# Reading a minibinder's interface with acyl carrier protein

The target is a bacterial acyl carrier protein: MNHERVFMLNKIKSAIAKQLSLDVSEVHDDSLIIDDLGADSLDAVELLMELEDQFGVSIPDEDVSELKTVLDIDHYIELKRNENRGNL

The starting design is a 64-residue minibinder: SDEERIERAVRKLKEFRADLRAAGIVDTEAGKRYLRSQTQRGADILNKRGVDITFEQLEALVLA

Predicted complex (target, then binder):
């Protein structure tokens, strides 16, 4: 397991837990943001903005429908951060 | 951008309005109160992130 990847996933889980007022132990890789964690649509909007600001990425609206689970978000953020770094 | 964040919020609020319509309550006082409450919450979220929009401006976009 890549240490950088685990660190990033834990940061994402912490952001989700904080935004949704959950204990981080309730947030699993396969948790559905809306169905499993109880986010409504505006919770999701606010979470996406927090993730954009915290990780320095932009999430176009057409990509949002692909981000259903915690792991979806993790993979997306990693991809977008690599694009911002020029994919070294 | 601010515009993209506003557009996303508007789209989600329009979806909520459509849900109220499907439930048959969009024109009731309860449905109007629910939509107004969510629209105010949307404006608060945007303003917390520095996107300058009033409740009235956001409401106009949602109802357009």
């Amino acid at each position: 397991m890549n240490h950088e990847r685990v660190f990033m996933l834990n940061k994402i889980k912490s952001a989700i837990a904080k935004q949704l007022s959950l204990d981080v132990s309730e947030v699993h890789d396969d948790s559905l943001i809306i169905d499993d964690l109880g986010a409504d649509s505006l919770d999701a909007v606010e979470l996406l903005m927090e993730l954009e600001d915290q990780f320095g990425v932009s999430i176009p609206d057409e990509d949002v429908s692909e981000l259903k689970t915690v792991l979806d978000i993790d993979h997306y953020i990693e991809l977008k951060r690599n694009e911002n770094r020029g994919n070294l | 951008s601010d515009e993209e964040r506003i557009e996303r919020a508007v789209r989600k609020l329009k979806e909520f309005r459509a849900d109220l319509r499907a439930a048959g309550i969009v024109d009731t006082e309860a449905g109007k109160r629910y939509l107004r409450s969510q629209t105010q919450r949307g404006a608060d979220i945007l303003n917390k992130r520095g996107v300058d929009i009033t409740f009235e401006q956001l409401e106009a976009l949602v109802l357009a």

The site is mostly helical. The target's L42, V45 and M49 form a hydrophobic strip, bordered by the acidic D40, D43, E46, E50, E52 and D53. Its S41 sits near one end, and I59, P60, D61 and V64 lie to one side. The binder faces this surface with its first and second helices.

Each round makes one or two changes to the current lead, the best binder so far. All structures and outcomes here are computed rather than measured, so they may be mistaken.

## Around the target's M49

Round 1 makes L46P in the binder's second helix. Compared with the starting design, the variant shows a large loss of predicted affinity. Binder L46 only grazes the target's M49, yet with proline there the binder has no reliable placement. Proline lacks the backbone NH that helical hydrogen bonding needs, so the likely cause is a disrupted helix.

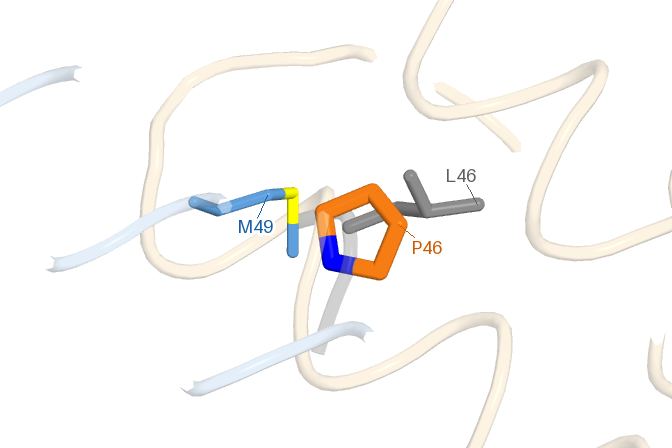
L46P overlaid on the earlier pose beside target M49, with the old side chain in gray, the new one in orange and the target in blue. These views use one predicted model apiece and draw its polar contacts as dashes; the text goes by what most predictions agree on, which may be fewer bonds.

Round 2 combines R5F in the first helix with I45R in the second. The prediction is that the pair weakens binding severely. In the lead, binder R5 rests on the target's M49 and forms salt bridges with E52 and D53, while binder I45 nestles against the target's L42, E46 and M49. The variant finds no convincing pose. Removing a well-paired charge and adding one over the hydrophobic strip could each be responsible.

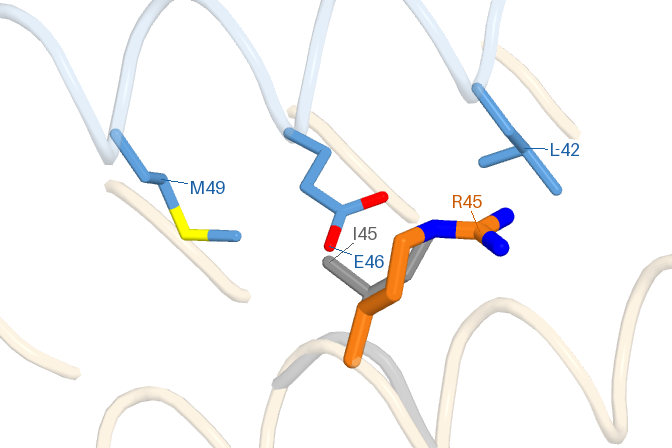
I45R overlaid on the earlier pose, with target L42, E46 and M49.

Round 3 tries R49F in the second helix. Basically, it pushes modelled binding sharply upward. The arginine lies against the target's M49 and E50 and makes salt bridges to E50 and D53. Phenylalanine gives up the bridges and covers the target's E46, M49 and E50. Its ring probably suits the methionine and the carbon stems of the glutamates, a reminder that acidic residues offer nonpolar surface too. R49F is carried forward.

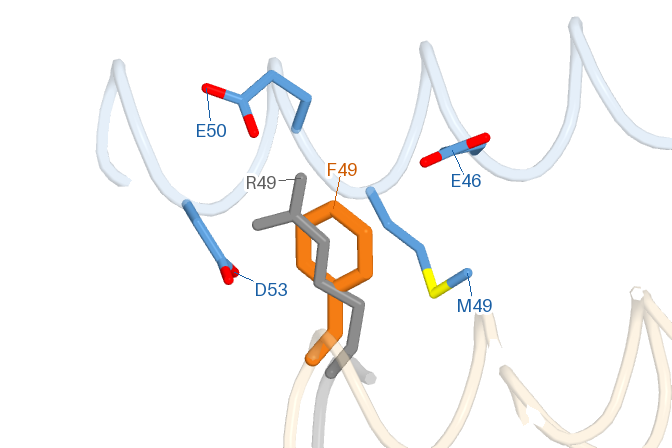
R49F with target E46, M49, E50 and D53.

Round 4 makes I45M. What this does to predicted binding, relative to the current lead, is reduce it greatly. Isoleucine fits among the target's L42, E46 and M49, whereas methionine leaves the binder without a dependable pose. Both are hydrophobic, which suggests that shape matters here: a long, flexible chain may be a poor substitute for a compact, branched one.

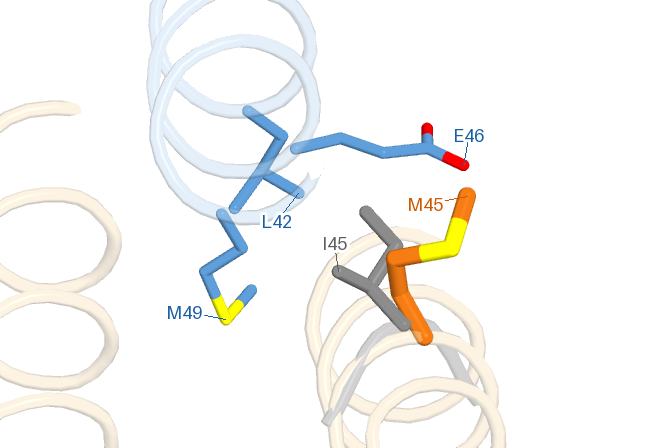
I45M overlaid on the earlier pose, with target L42, E46 and M49.

## The first helix and the target's D61

Round 5 pairs R8M in the first helix with Q38N in the second. Where these are made, computed affinity climbs. Binder R8 touches the target's V45 and L48, hydrogen bonds to the I59 backbone and pairs with D61. Methionine replaces this with packing against the target's V45, D61 and V64, plausibly a good match for a partly greasy patch.

Binder position 38 touches target L42 either way. Elsewhere, binder R11 settles against target D61, and binder L46 loses touch with target M49. Neither change can take sole credit, and both join the lead.

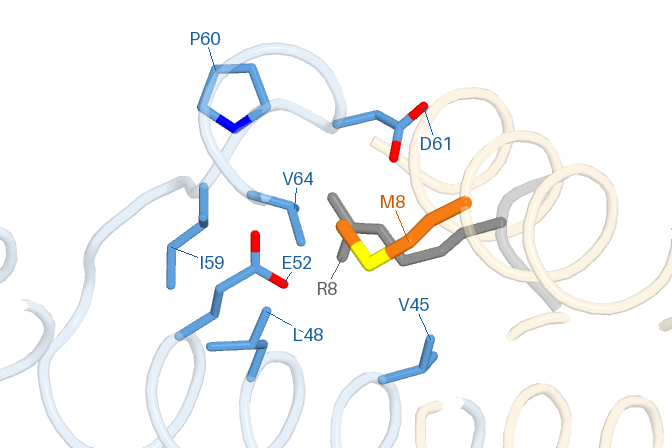
R8M with target V45, L48, E52, I59, P60, D61 and V64.

Round 6 is the E7K variant, and its predicted verdict is an improved binder. The glutamate, on the first helix, has no lasting contact with the target, while lysine lies against the target's D61. Binder E4 now meets target P60, and binder E4 and R11 both hydrogen bond to the backbone of target D61. The lysine forms no salt bridge, but reversing a negative charge probably helps near so acidic a surface. E7K is kept.

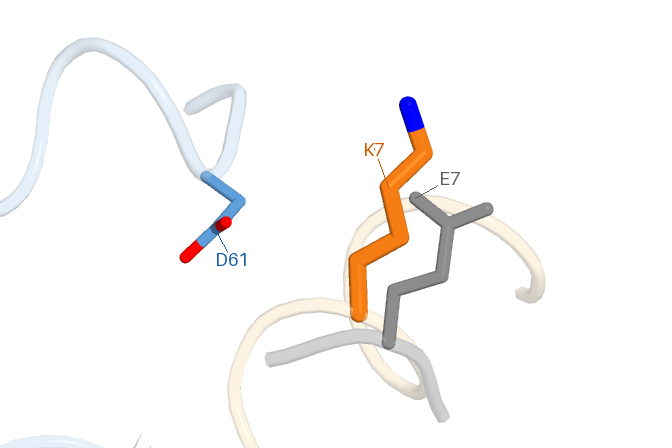
E7K with target D61.

## Along the hydrophobic strip

Round 7 makes F49K. Compared with the current lead, the binder carrying it shows a loss of predicted affinity. Lysine keeps contact with the target's M49 and forms salt bridges to E50 and D53, but lacks the ring's packing on E46 and E50. Binder R11 also loses its hydrogen bond to the backbone of target D61. Charge pairing seems to be worth less here than broad nonpolar contact, and F49 stays.

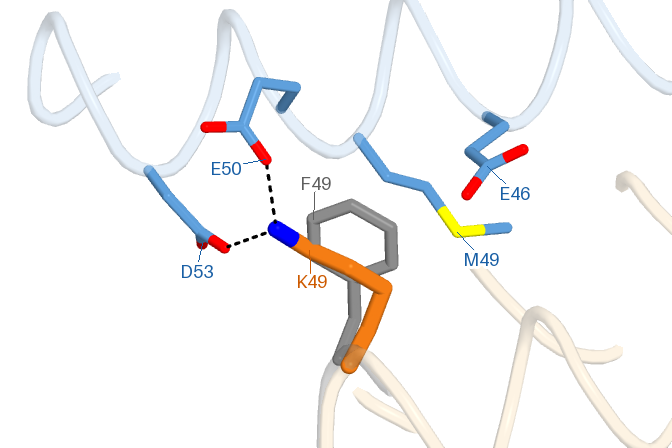
F49K with target E46, M49, E50 and D53.

Round 8 brings R5M together with F49I. The expectation is that they weaken binding greatly. In the lead, both positions touch the target's M49, but the variant cannot be placed with any certainty. Methionine cannot reproduce arginine's salt bridges to target E52 and D53, and isoleucine offers less surface than phenylalanine. Either could contribute.

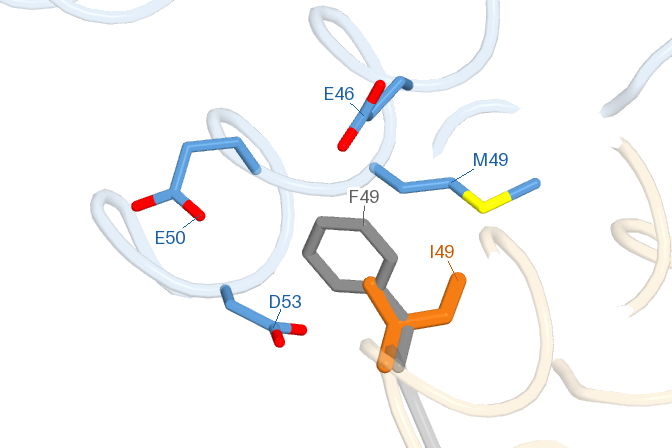
F49I overlaid on the earlier pose, with target E46, M49, E50 and D53.

Round 9 makes K7H and K12Y, both in the first helix. Put simply, they push computed binding far downward. Histidine only brushes the target's D61, where lysine rested against it. At binder position 12, contact moves from the target's S41 and V45 to S41 and L42. The contacts that binder E4 and R11 gained in round 6 also disappear. The loss of positive charge or the bulk of tyrosine may be loosening this helix.

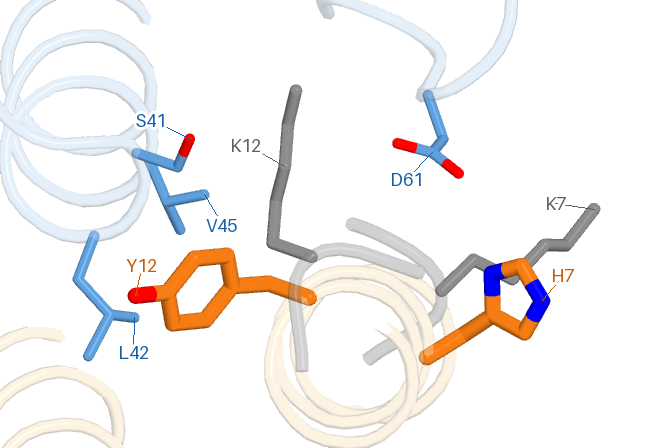
K12Y and K7H with target S41, L42, V45 and D61.

Round 10 tries F49R, restoring the starting residue. Its effect on predicted binding, relative to the current lead, is to reduce it. Arginine again lies on the target's M49 and E50 and bridges to E50 and D53, without the ring's contact to E46. As in rounds 3 and 7, the aromatic side chain ranks above a positively charged one.

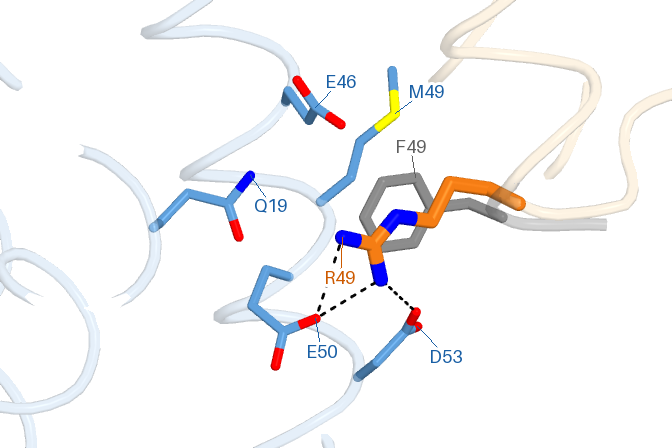
F49R with target Q19, E46, M49, E50 and D53.

Round 11 combines K12N with R41V, on the second helix. With these changes, modelled affinity slips. Asparagine retains lysine's contacts with the target's S41 and V45, adds L42, and hydrogen bonds to S41. Valine still touches the target's L42 but gives up arginine's salt bridges to D40 and D43, and binder R11 loses its bond to the backbone of target D61. The lost bridges may outweigh the new hydrogen bonds, though the pair cannot be separated.

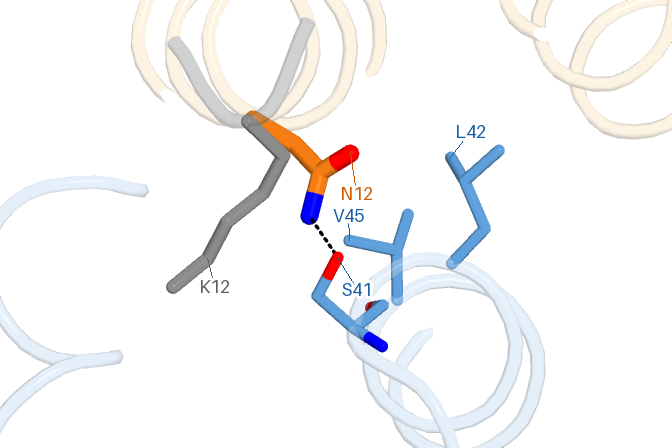
K12N with target S41, L42 and V45.

Round 12 is the R5Q variant, and the computed verdict is a badly impaired binder. Arginine lies along the target's M49, hydrogen bonds to its backbone and pairs with E52 and D53. Glutamine holds no consistent contact, the binder moves, and its I45 comes away from target M49. This single change suggests that R5's charge and reach help fix the whole binder in place.

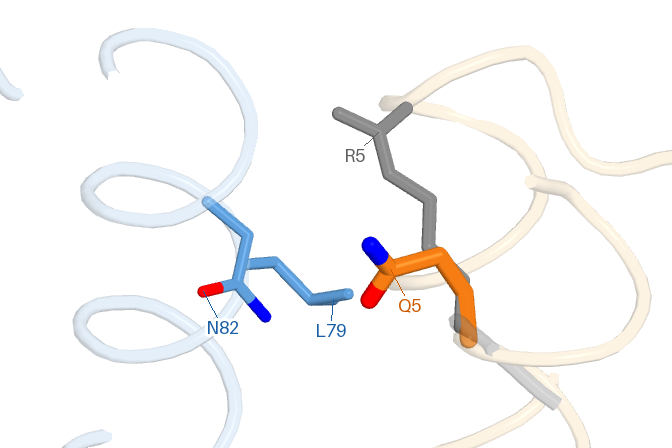
R5Q with the old binder overlaid on the new pose, showing target L79 and N82.

Round 13 makes M8L and I45K. Against the current lead, this binder shows a steep drop in expected affinity. Binder M8 sits among the target's V45, I59, D61 and V64, while leucine finds no stable partner. Lysine leaves isoleucine's place on the target's L42, E46 and M49 and pairs with D53. The pose changes, and binder R11 stops packing against target D61. A charge on the hydrophobic strip may drive that movement, so leucine cannot be judged on its own.

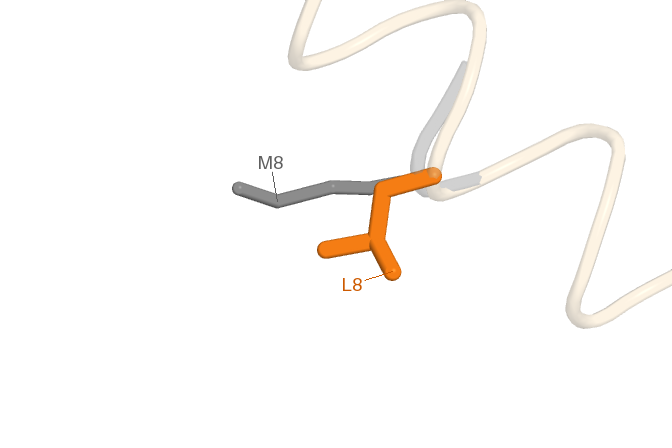
M8L with the old binder overlaid on the new pose and no target residue near enough to draw.

## The target's S41 and the rim of the site

Round 14 pairs K12A with N38Q, which restores the starting glutamine. The prediction is that they strengthen binding. Alanine touches the target's S41 and L42, where lysine touched S41 and V45. Binder position 38 stays marginal, skimming target L42 and now D40 as well.

Nearby, binder E15 gains a hydrogen bond to target S41, and binder F16 settles on target D40 and S41, although binder R11 loses its packing and backbone hydrogen bond with target D61. A small residue at 12 may let its neighbours approach, but alanine is not tested alone. Both changes enter the lead.

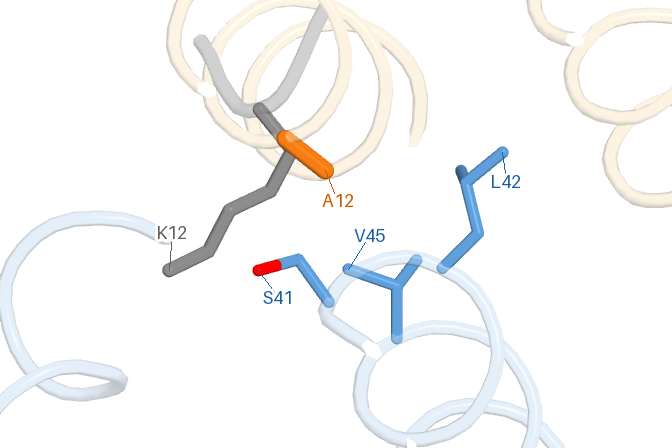
K12A with target S41, L42 and V45.

Round 15 makes R36Q in the second helix. It moves predicted binding essentially nowhere. Neither side chain keeps up any contact with the target, which probably explains why the same swap matters so much more at binder position 5. The lead retains R36.

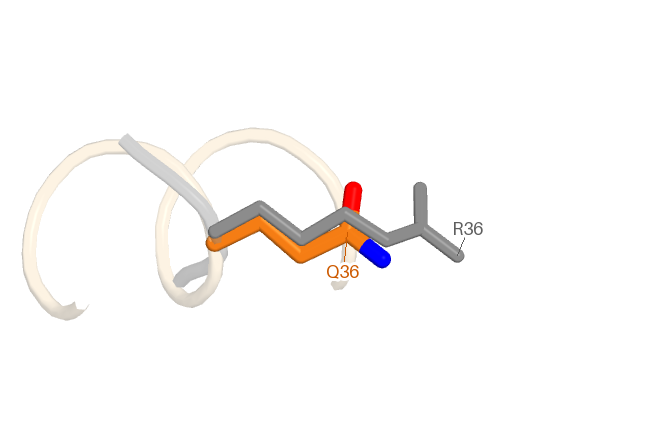
R36Q, with no target residue near enough to draw.

Round 16 combines R11Y in the first helix with F49N. What they do to modelled binding is cut it heavily. Tyrosine loses arginine's salt bridge to target D61 and finds no regular contact in return. Asparagine touches the target's M49 but, unlike phenylalanine, misses E46 and E50. Binder E15 also loses its hydrogen bond to target S41, and binder I45 parts from target M49. Both helices lose contacts, so the cost may be shared.

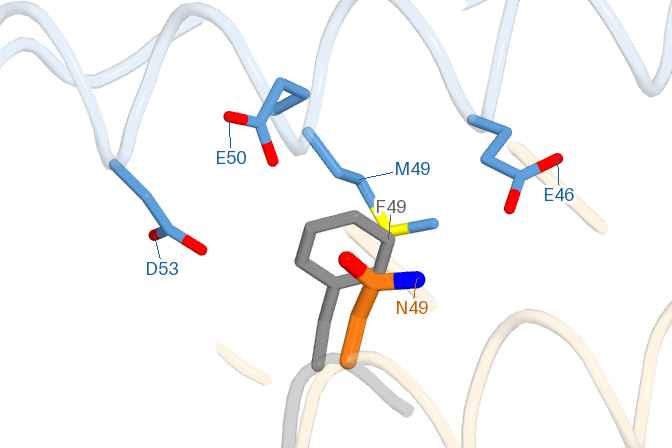
F49N with target E46, M49, E50 and D53.

## The interface as a whole

The best design overall is the lead from round 14: SDEERIKMAVRALKEFRADLRAAGIVDTEAGKRYLRSQTQRGADILNKFGVDITFEQLEALVLA

It differs from the start by E7K, R8M, K12A and R49F. It is predicted to bind far better, and its interface is modelled with confidence.

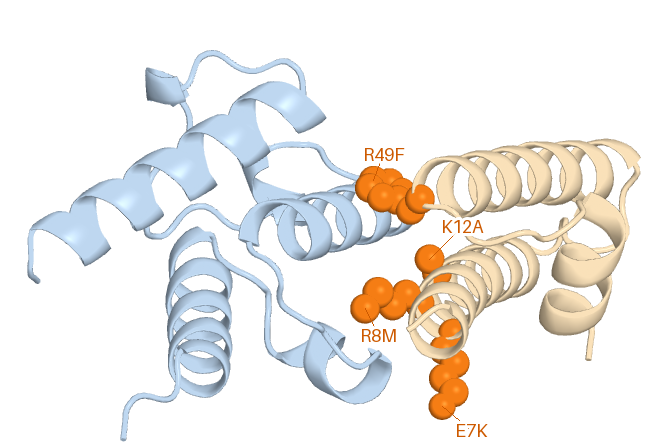
The final complex, with the target in pale blue, the binder in pale orange and the side chains that differ from the start as orange spheres.

The predictions favor a binder that covers the target's hydrophobic strip with well-fitting nonpolar side chains. That means a branched isoleucine at 45 over target L42 and M49, and an aromatic ring at 49 across target E46, M49 and E50. They also favor methionine at 8, against target V45 and V64, and a small residue at 12, with binder E15 and F16 meeting target S41. The evidence for 8 and 12 comes only from paired changes.

Around that core, the predictions favor positive charge at particular places. Binder R5, paired with target E52 and D53, and binder K7, beside target D61, have the most direct support. The best design also keeps salt bridges from R11 to target D61, from R41 to target D40 and D43, and from K48 to target E46. The predictions argue against proline within the second helix, removing the charge at 5, a flexible or charged replacement at 45, and trading the ring at 49 for salt bridges.